Side chain by side chain: a minibinder for a DUF6283 protein

The target is a DUF6283 family protein from Actinomycetes, possibly a single domain of it: MDDQQIGPPVPRPCASCPYRRDAPSGVWHASEYAKLPRYDAETGLQPGGLFQCHQNDGADARRRICAGWAGCHDGDELLALRLAVFSGQISPETAQSVVNYRSPVPLFDSGAEAAIHGVRDIDIPDSAALRAIEKIRRVRGDISETA

The starting minibinder is: PPKLFLETAEDLLDFVKELLSDMKKAGMAEDAEELLKDFEEALKKAKSTEEEREALEAFIKEHLRRRDR

Predicted complex (target, then binder):
């Protein structure tokens, strides 16, 4: 077993996941939102890297594939997934979990829609966004990338 | 349907052609033709599964590099 592998998506996208229709706007840096539309492209034009969860909501310290990313995009068309299996960065079982993943909460129809929503309030985040940012900072302890 | 798990030389070539088709649609036909030629030559010379994997690794590296320049 290679315990350095990136883990499968958690069953439920975290509350600040940029792919959730109910996520507050402006939680993440503009550079993070800019990544999302690139995964809407044809497979051969997509980013080669997995979109990983920015927040671990449990005791599990292992890096994980973003559940919103897995639910929003078609896993069969994700270049990053195919490259990660080829390189051994994820197990075949993890790759299959992404392909089969269904979000229990509503997601945007595309990375572009998610990004448009995410950047809407980025300069003046409302109270819900500020609470999400503070929760992320508290959980991560040493990082303030979201604000 | 696209294969997640690339097992045979045919799987590798199909994957490469899929990515290069997308490059051609994006106006990078000369890059795509060069990458295909290089990959097919490397695959033809490969004498083991490991050498086939090395051919694909080299292709992936150049594919990503050319898209980002």
């Amino acid at each position: 077993m290679d315990d350095q592998q990136i883990g499968p998506p958690v069953p439920r996208p975290c509350a600040s996941c940029p792919y959730r229709r109910d996520a507050p706007s402006g939680v993440w840096h503009a550079s993070e939102y800019a990544k999302l539309p690139r995964y809407d492209a044809e497979t051969g034009l997509q980013p080669g890297g997995l979109f990983q969860c920015h927040q671990n909501d449990g005791a599990d310290a292992r890096r994980r594939i973003c559940a919103g990313w897995a639910g929003c995009h078609d896993g069969d068309e994700l270049l990053a997934l195919r490259l990660a299996v080829f390189s051994g960065q994820i197990s075949p079982e993890t790759a299959q979990s992404v392909v089969n993943y269904r979000s229990p909460v509503p997601l945007f129809d595309s990375g572009a829609e998610a990004a448009i929503h995410g950047v809407r309030d980025i300069d003046i985040p409302d109270s819900a966004a500020l609470r999400a940012i503070e929760k992320i900072r508290r959980v991560r302890g040493d990082i303030s990338e979201t604000a | 349907p696209p294969k997640l798990f690339l097992e045979t030389a045919e799987d590798l070539l199909d994957f490469v052609k899929e990515l290069l088709s997308d490059m051609k649609k994006a106006g990078m036909a000369e890059d795509a033709e060069e990458l295909l030629k290089d990959f097919e030559e490397a695959l033809k010379k490969a004498k083991s599964t490991e050498e086939e994997r090395e051919a694909l690794e080299a292709f992936i590296k150049e594919h990503l590099r050319r898209r980002d320049r």

All structures and binding outcomes here are computed predictions, not measurements.

If F15->Y + D22->S went into the binder, would the modelled complex be more or less stable? Far less stable. In the binder's first helix, F15 rests against the target's L79, R82 and L83, while D22 lies beside its E42 and hydrogen bonds to its G44 backbone. This candidate has no reliable pose, so neither substitution can be singled out. The starting design remains the baseline, the best so far, on which each candidate is built.

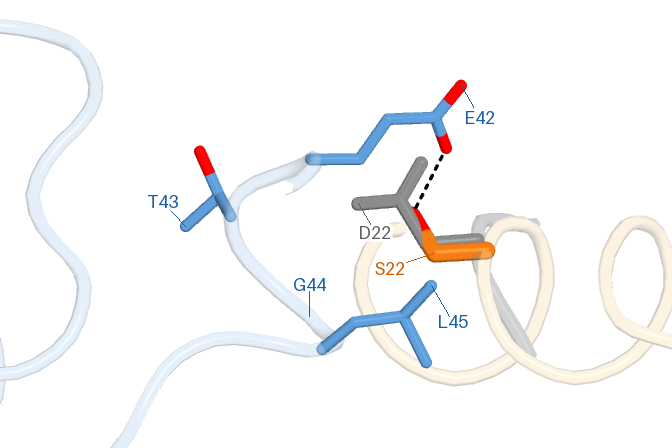
F15->Y + D22->S is seen at position 22, with the old side chain gray, the new one orange and target residues E42, T43, G44 and L45 blue. Each close-up shows one of several predicted models, with close polar atoms joined by dashes; the text goes by what most predictions agree on, which may be fewer bonds.

Does F15->E alone help, hurt or leave predicted binding unchanged? It hurts badly. No convincing complex emerges, probably because a charged carboxylate is a poor replacement for a ring sheltered by the target's L79 and L83. F15 stays.

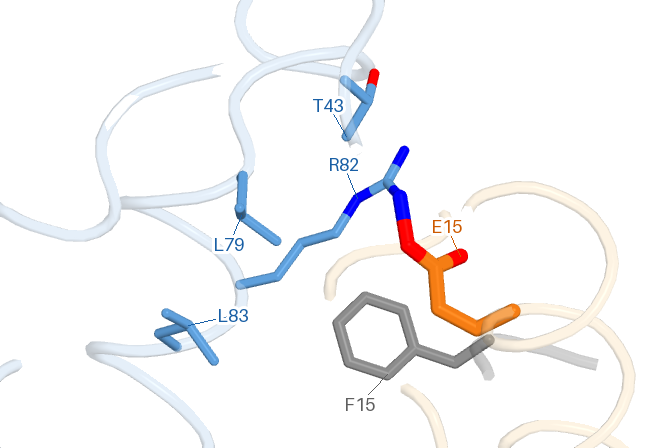
F15->E with target residues T43, L79, R82 and L83.

Does L56->F weaken or strengthen the binder's predicted grip? It strengthens it. In the third helix, leucine touches only the target's F86, whereas phenylalanine also reaches L83. The binder's L12 gains contact with F86, though its F15 loses L83 and its I60 loses F86. The larger ring seems to fill this hydrophobic patch better, and it joins the baseline.

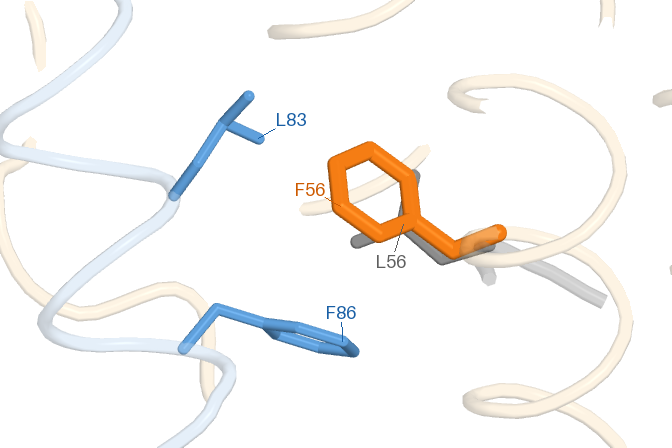
L56->F with target residues L83 and F86.

Is P2->Q + D22->R expected to make a better binder? No, a far worse one. The binder's P2 sits against the target's D76, and its D22 bonds to the target backbone at T43 and G44. Arginine might seem a natural partner for the target's nearby E42, yet the candidate finds no dependable pose. Either substitution could be responsible, and both are dropped.

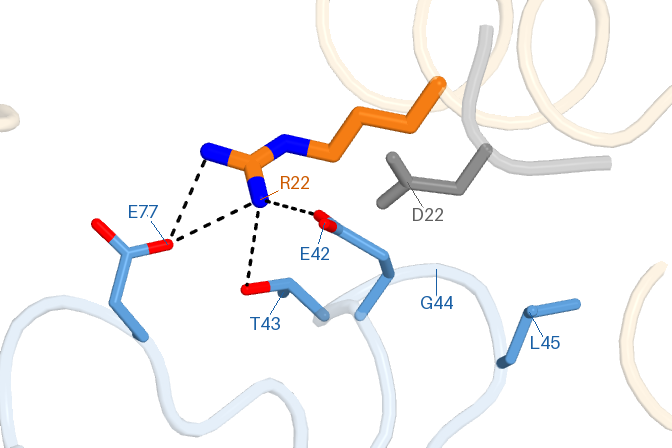
D22->R with target residues E42, T43, G44, L45 and E77.

With K45->R in the binder, would the computed complex gain or lose stability? It is about equally stable. Neither side chain makes lasting contact with the target from this spot in the second helix, and the charge is unchanged. The baseline keeps lysine.

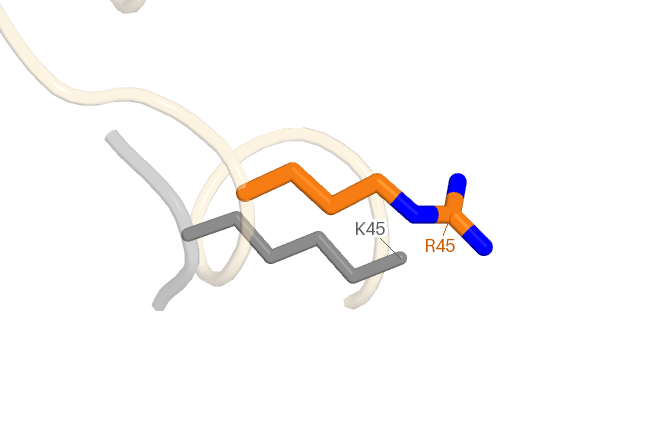
K45->R, with no target residue close enough to draw.

How does F56->V + L64->K rate in the prediction: helpful, harmful or neutral? Very harmful. The binder's F56 covers the target's L83 and F86, and its L64 grazes G48 and L79. With no trustworthy pose, the cause is uncertain, but shrinking one hydrophobic side chain and putting a charge on another could each be costly. The baseline stands.

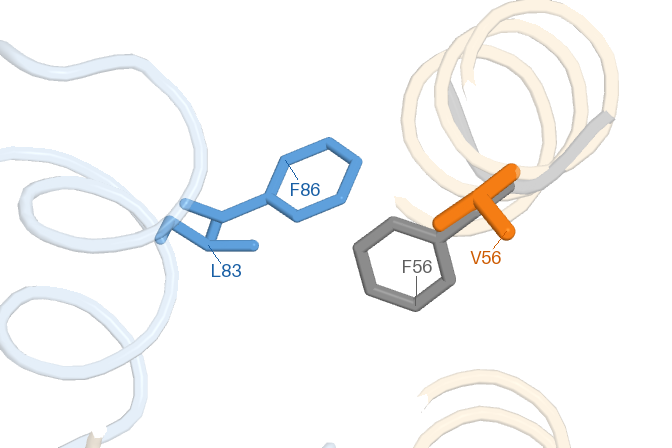
F56->V with target residues L83 and F86.

Would R53->H + F56->Y loosen or tighten the modelled grip? Neither, it is essentially unchanged. Both new side chains touch the target's F86, but histidine lacks arginine's hydrogen bond to that residue's backbone, and tyrosine no longer contacts L83. The binder's L4 also loses the target's V99. Keeping a ring at 56 may be enough here. The pair is not adopted.

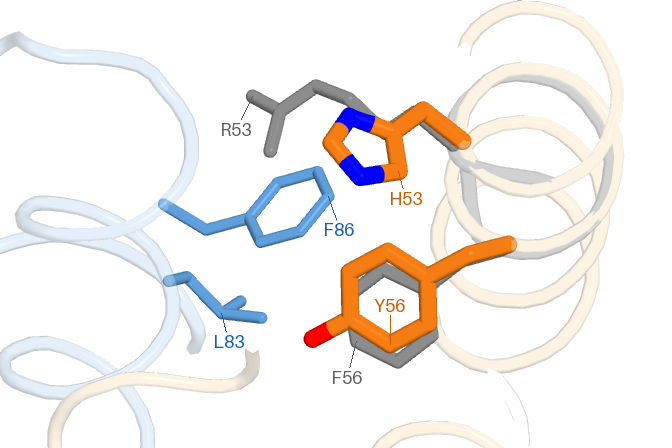
R53->H + F56->Y with target residues L83 and F86.

Does D22->E + I60->L improve the binder, as computed? No, it makes it much worse. Leucine at 60 still meets the target's L83. Glutamate at 22, however, loses aspartate's packing and backbone hydrogen bonds while staying near the like charge of the target's E42. The binder's L19, A26 and E57 also lose their contacts with L79, L45 and F86, respectively. The longer acid is a plausible but unproven culprit, and neither substitution is kept.

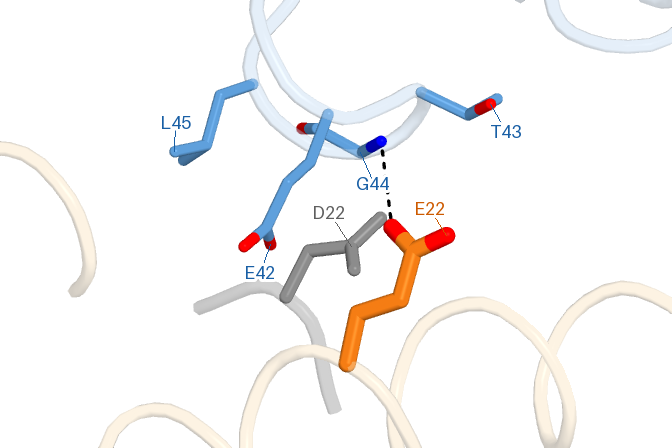
D22->E with target residues E42, T43, G44 and L45.

If H63->F + L64->F went in, would the predicted complex be more or less stable? More stable. Position 63, in the third helix, still lies against the target's G44 but gives up a hydrogen bond to its backbone, and the binder's R67 loses some contact nearby. At 64, where leucine only brushes the target, phenylalanine settles against G48, L79 and L83. That added hydrophobic contact may outweigh the losses, although the two substitutions are not tested separately. Both enter the baseline.

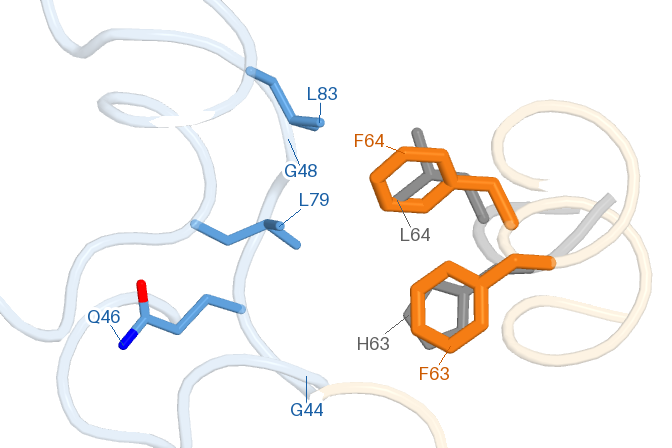
H63->F + L64->F with target residues G44, Q46, G48, L79 and L83.

Is L4->A predicted to help, hurt or be neutral? Neutral. In the binder's N-terminal loop, leucine contacts the target's L81, A95 and V99, while alanine meets R82 and V85 instead. The binder's P2 picks up Q96 and V99, its K3 backbone bonds to D76, and its L6 leaves F86. The loop appears to compensate by rearranging. L4 stays.

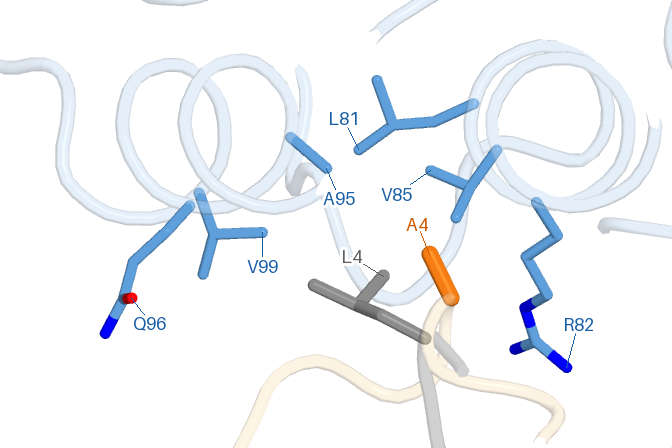
L4->A with target residues L81, R82, V85, A95, Q96 and V99.

Does F63->Y weaken or strengthen the computed hold on the target? Neither. Tyrosine keeps the packing against the target's G44 and restores a hydrogen bond to its backbone. That bond may merely replace one with water, which would explain the lack of gain. The baseline retains F63.

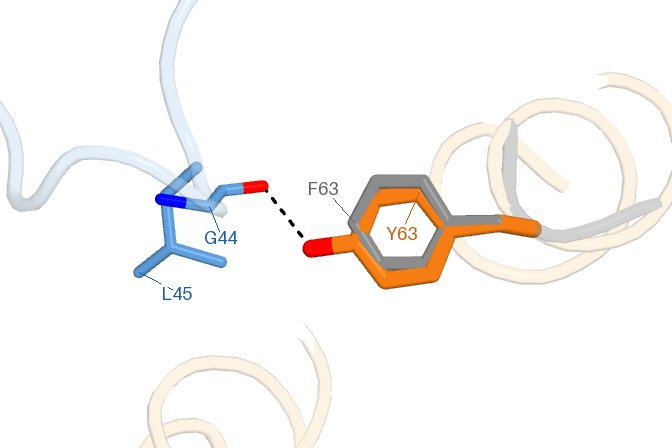
F63->Y with target residues G44 and L45.

Does A26->I + R67->I make a better binder in the model? No, a worse one. Position 26 touches the target's L45 either way. Near the end of the third helix, R67 also leans on L45 and hydrogen bonds to the target backbone at G44 and Q46, whereas isoleucine scarcely reaches this loop. Those lost bonds may explain the decline, despite a new salt bridge from the binder's K25 to the target's E42. The pair is set aside.

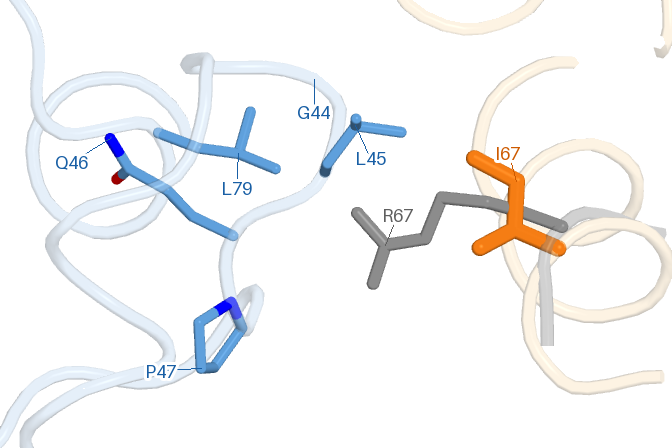
R67->I with target residues G44, L45, Q46, P47 and L79.

Would L19->F leave the modelled complex more or less stable? Much less stable. From the first helix, the ring touches the target's T43 and L79 just as leucine does, but the binder's F15 loses L79 and its L4 loses V99. The extra bulk probably crowds a site that leucine already fills, so L19 remains.

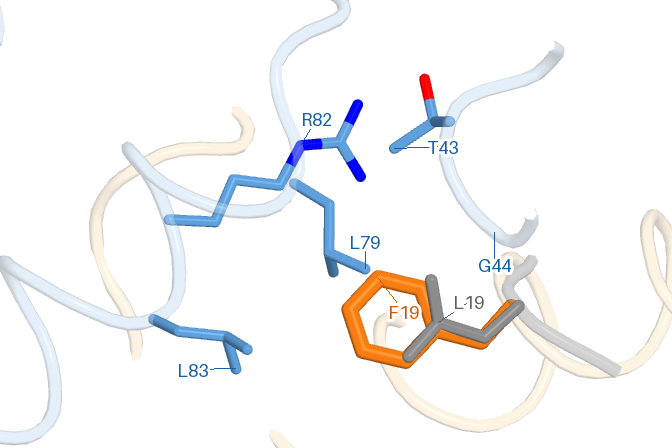
L19->F with target residues T43, G44, L79, R82 and L83.

What is the predicted effect of L19->E + E57->V: help, harm or neither? Severe harm. The binder's L19 sits against the target's T43 and L79, and its E57 against F86, but this candidate has no credible pose. Burying a charge at 19 is a likely problem, though valine may contribute too. The baseline is unchanged.

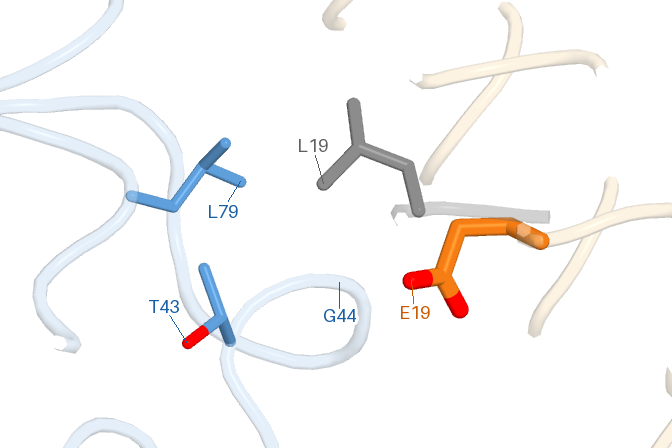
L19->E with target residues T43, G44 and L79.

Is K3->M + R53->M expected to loosen or tighten the grip? Neither, it stays about the same. Position 3 goes from grazing the target's R82 to making no lasting contact. Methionine at 53 keeps the packing on the target's F86 without the backbone hydrogen bond. As with histidine there, that bond looks dispensable. Neither substitution is carried forward.

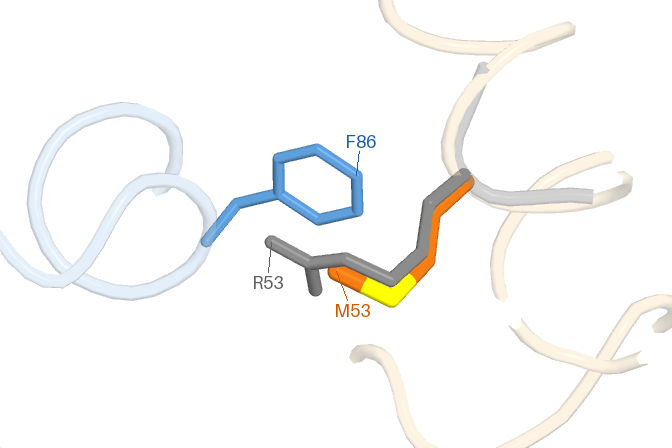
R53->M with target residue F86.

Does K3->R make this a better binder by prediction? No, it is no different. Both positive side chains only skim the target's R82, suggesting that this loop position contributes little. K3 stays.

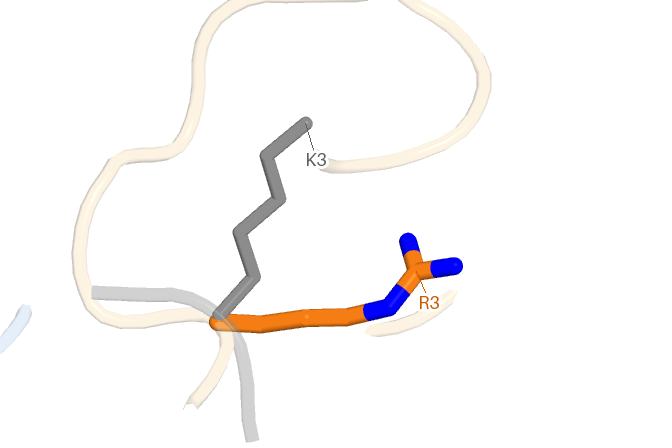
K3->R, with no target residue near enough to draw.

With E18->D + F56->D, would the computed complex be more or less stable? Far less stable. The binder's E18 forms a salt bridge with the target's R82, and its F56 covers L83 and F86. No reliable pose survives. A shorter acid at 18 might miss its partner, and a charge at 56 should suit the hydrophobic patch poorly, but the effects cannot be separated. Both are discarded.

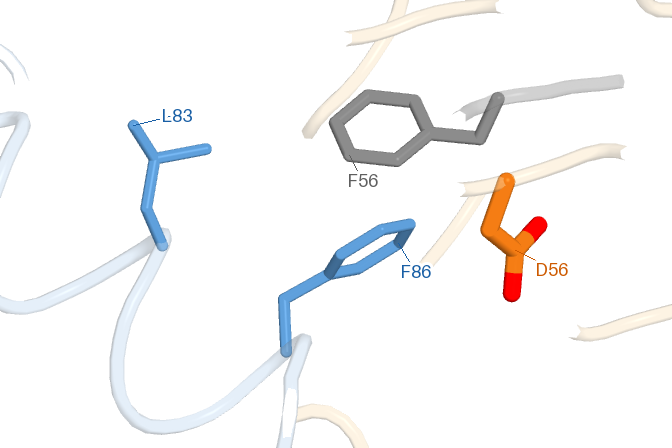
F56->D with target residues L83 and F86.

Does P2->K help, hurt or make no difference to predicted binding? It makes essentially no difference. In the baseline, proline lightly touches the target's D76 and R82. Lysine forms a salt bridge with its E77 but also approaches the positive R82, so attraction and repulsion may cancel. P2 stays.

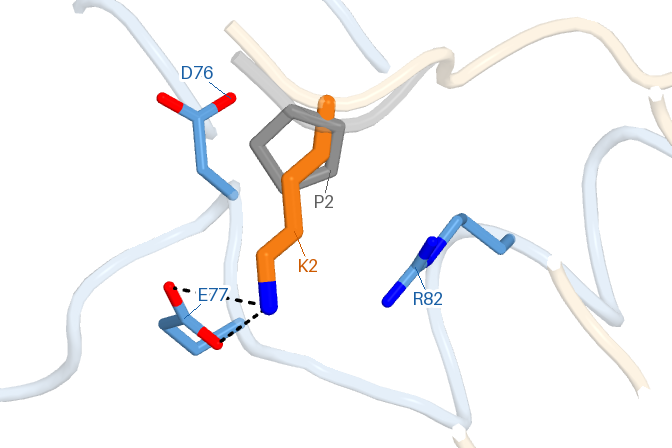
P2->K with target residues D76, E77 and R82.

The best design overall carries L56->F + H63->F + L64->F. It has a confidently modelled interface and is predicted to bind far better than the start.

Its sequence is: PPKLFLETAEDLLDFVKELLSDMKKAGMAEDAEELLKDFEEALKKAKSTEEEREAFEAFIKEFFRRRDR

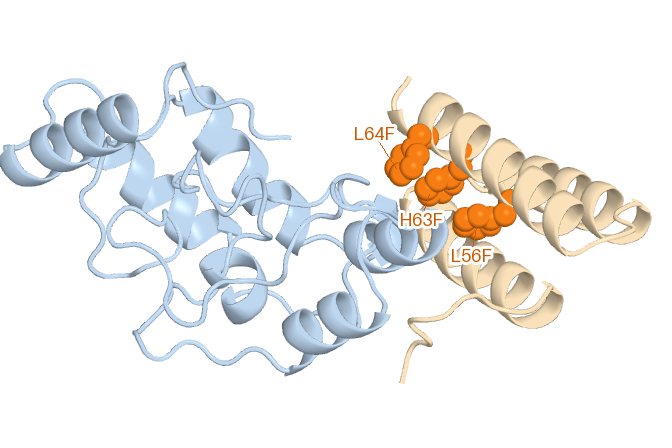
The whole final complex, with the target pale blue, the binder pale orange and the side chains that differ from the start as orange spheres.

The predictions favor a binder that covers the target's L79, L83 and F86 with well-fitted hydrophobic side chains. That means phenylalanine at binder positions 15, 56 and 64, leucine at 19, and isoleucine alongside at 60. At 63, phenylalanine and tyrosine serve about equally against the target's G44. Size has to match the site, since a ring improves on leucine at 56 but is strongly disfavored at 19.

Around that core, the predictions favor keeping the binder's D22 and R67, which hydrogen bond to the target backbone around G44 and Q46, and its E18, which pairs with the target's R82. The evidence for these three comes only from paired substitutions. Binder positions 2, 3, 4, 45 and 53 tolerate the changes tried, and an extra hydrogen bond or salt bridge does not by itself bring a predicted gain. The things to avoid are added bulk at 19 and charge in the hydrophobic core, most clearly at 15 and probably also at 19, 56 and 64.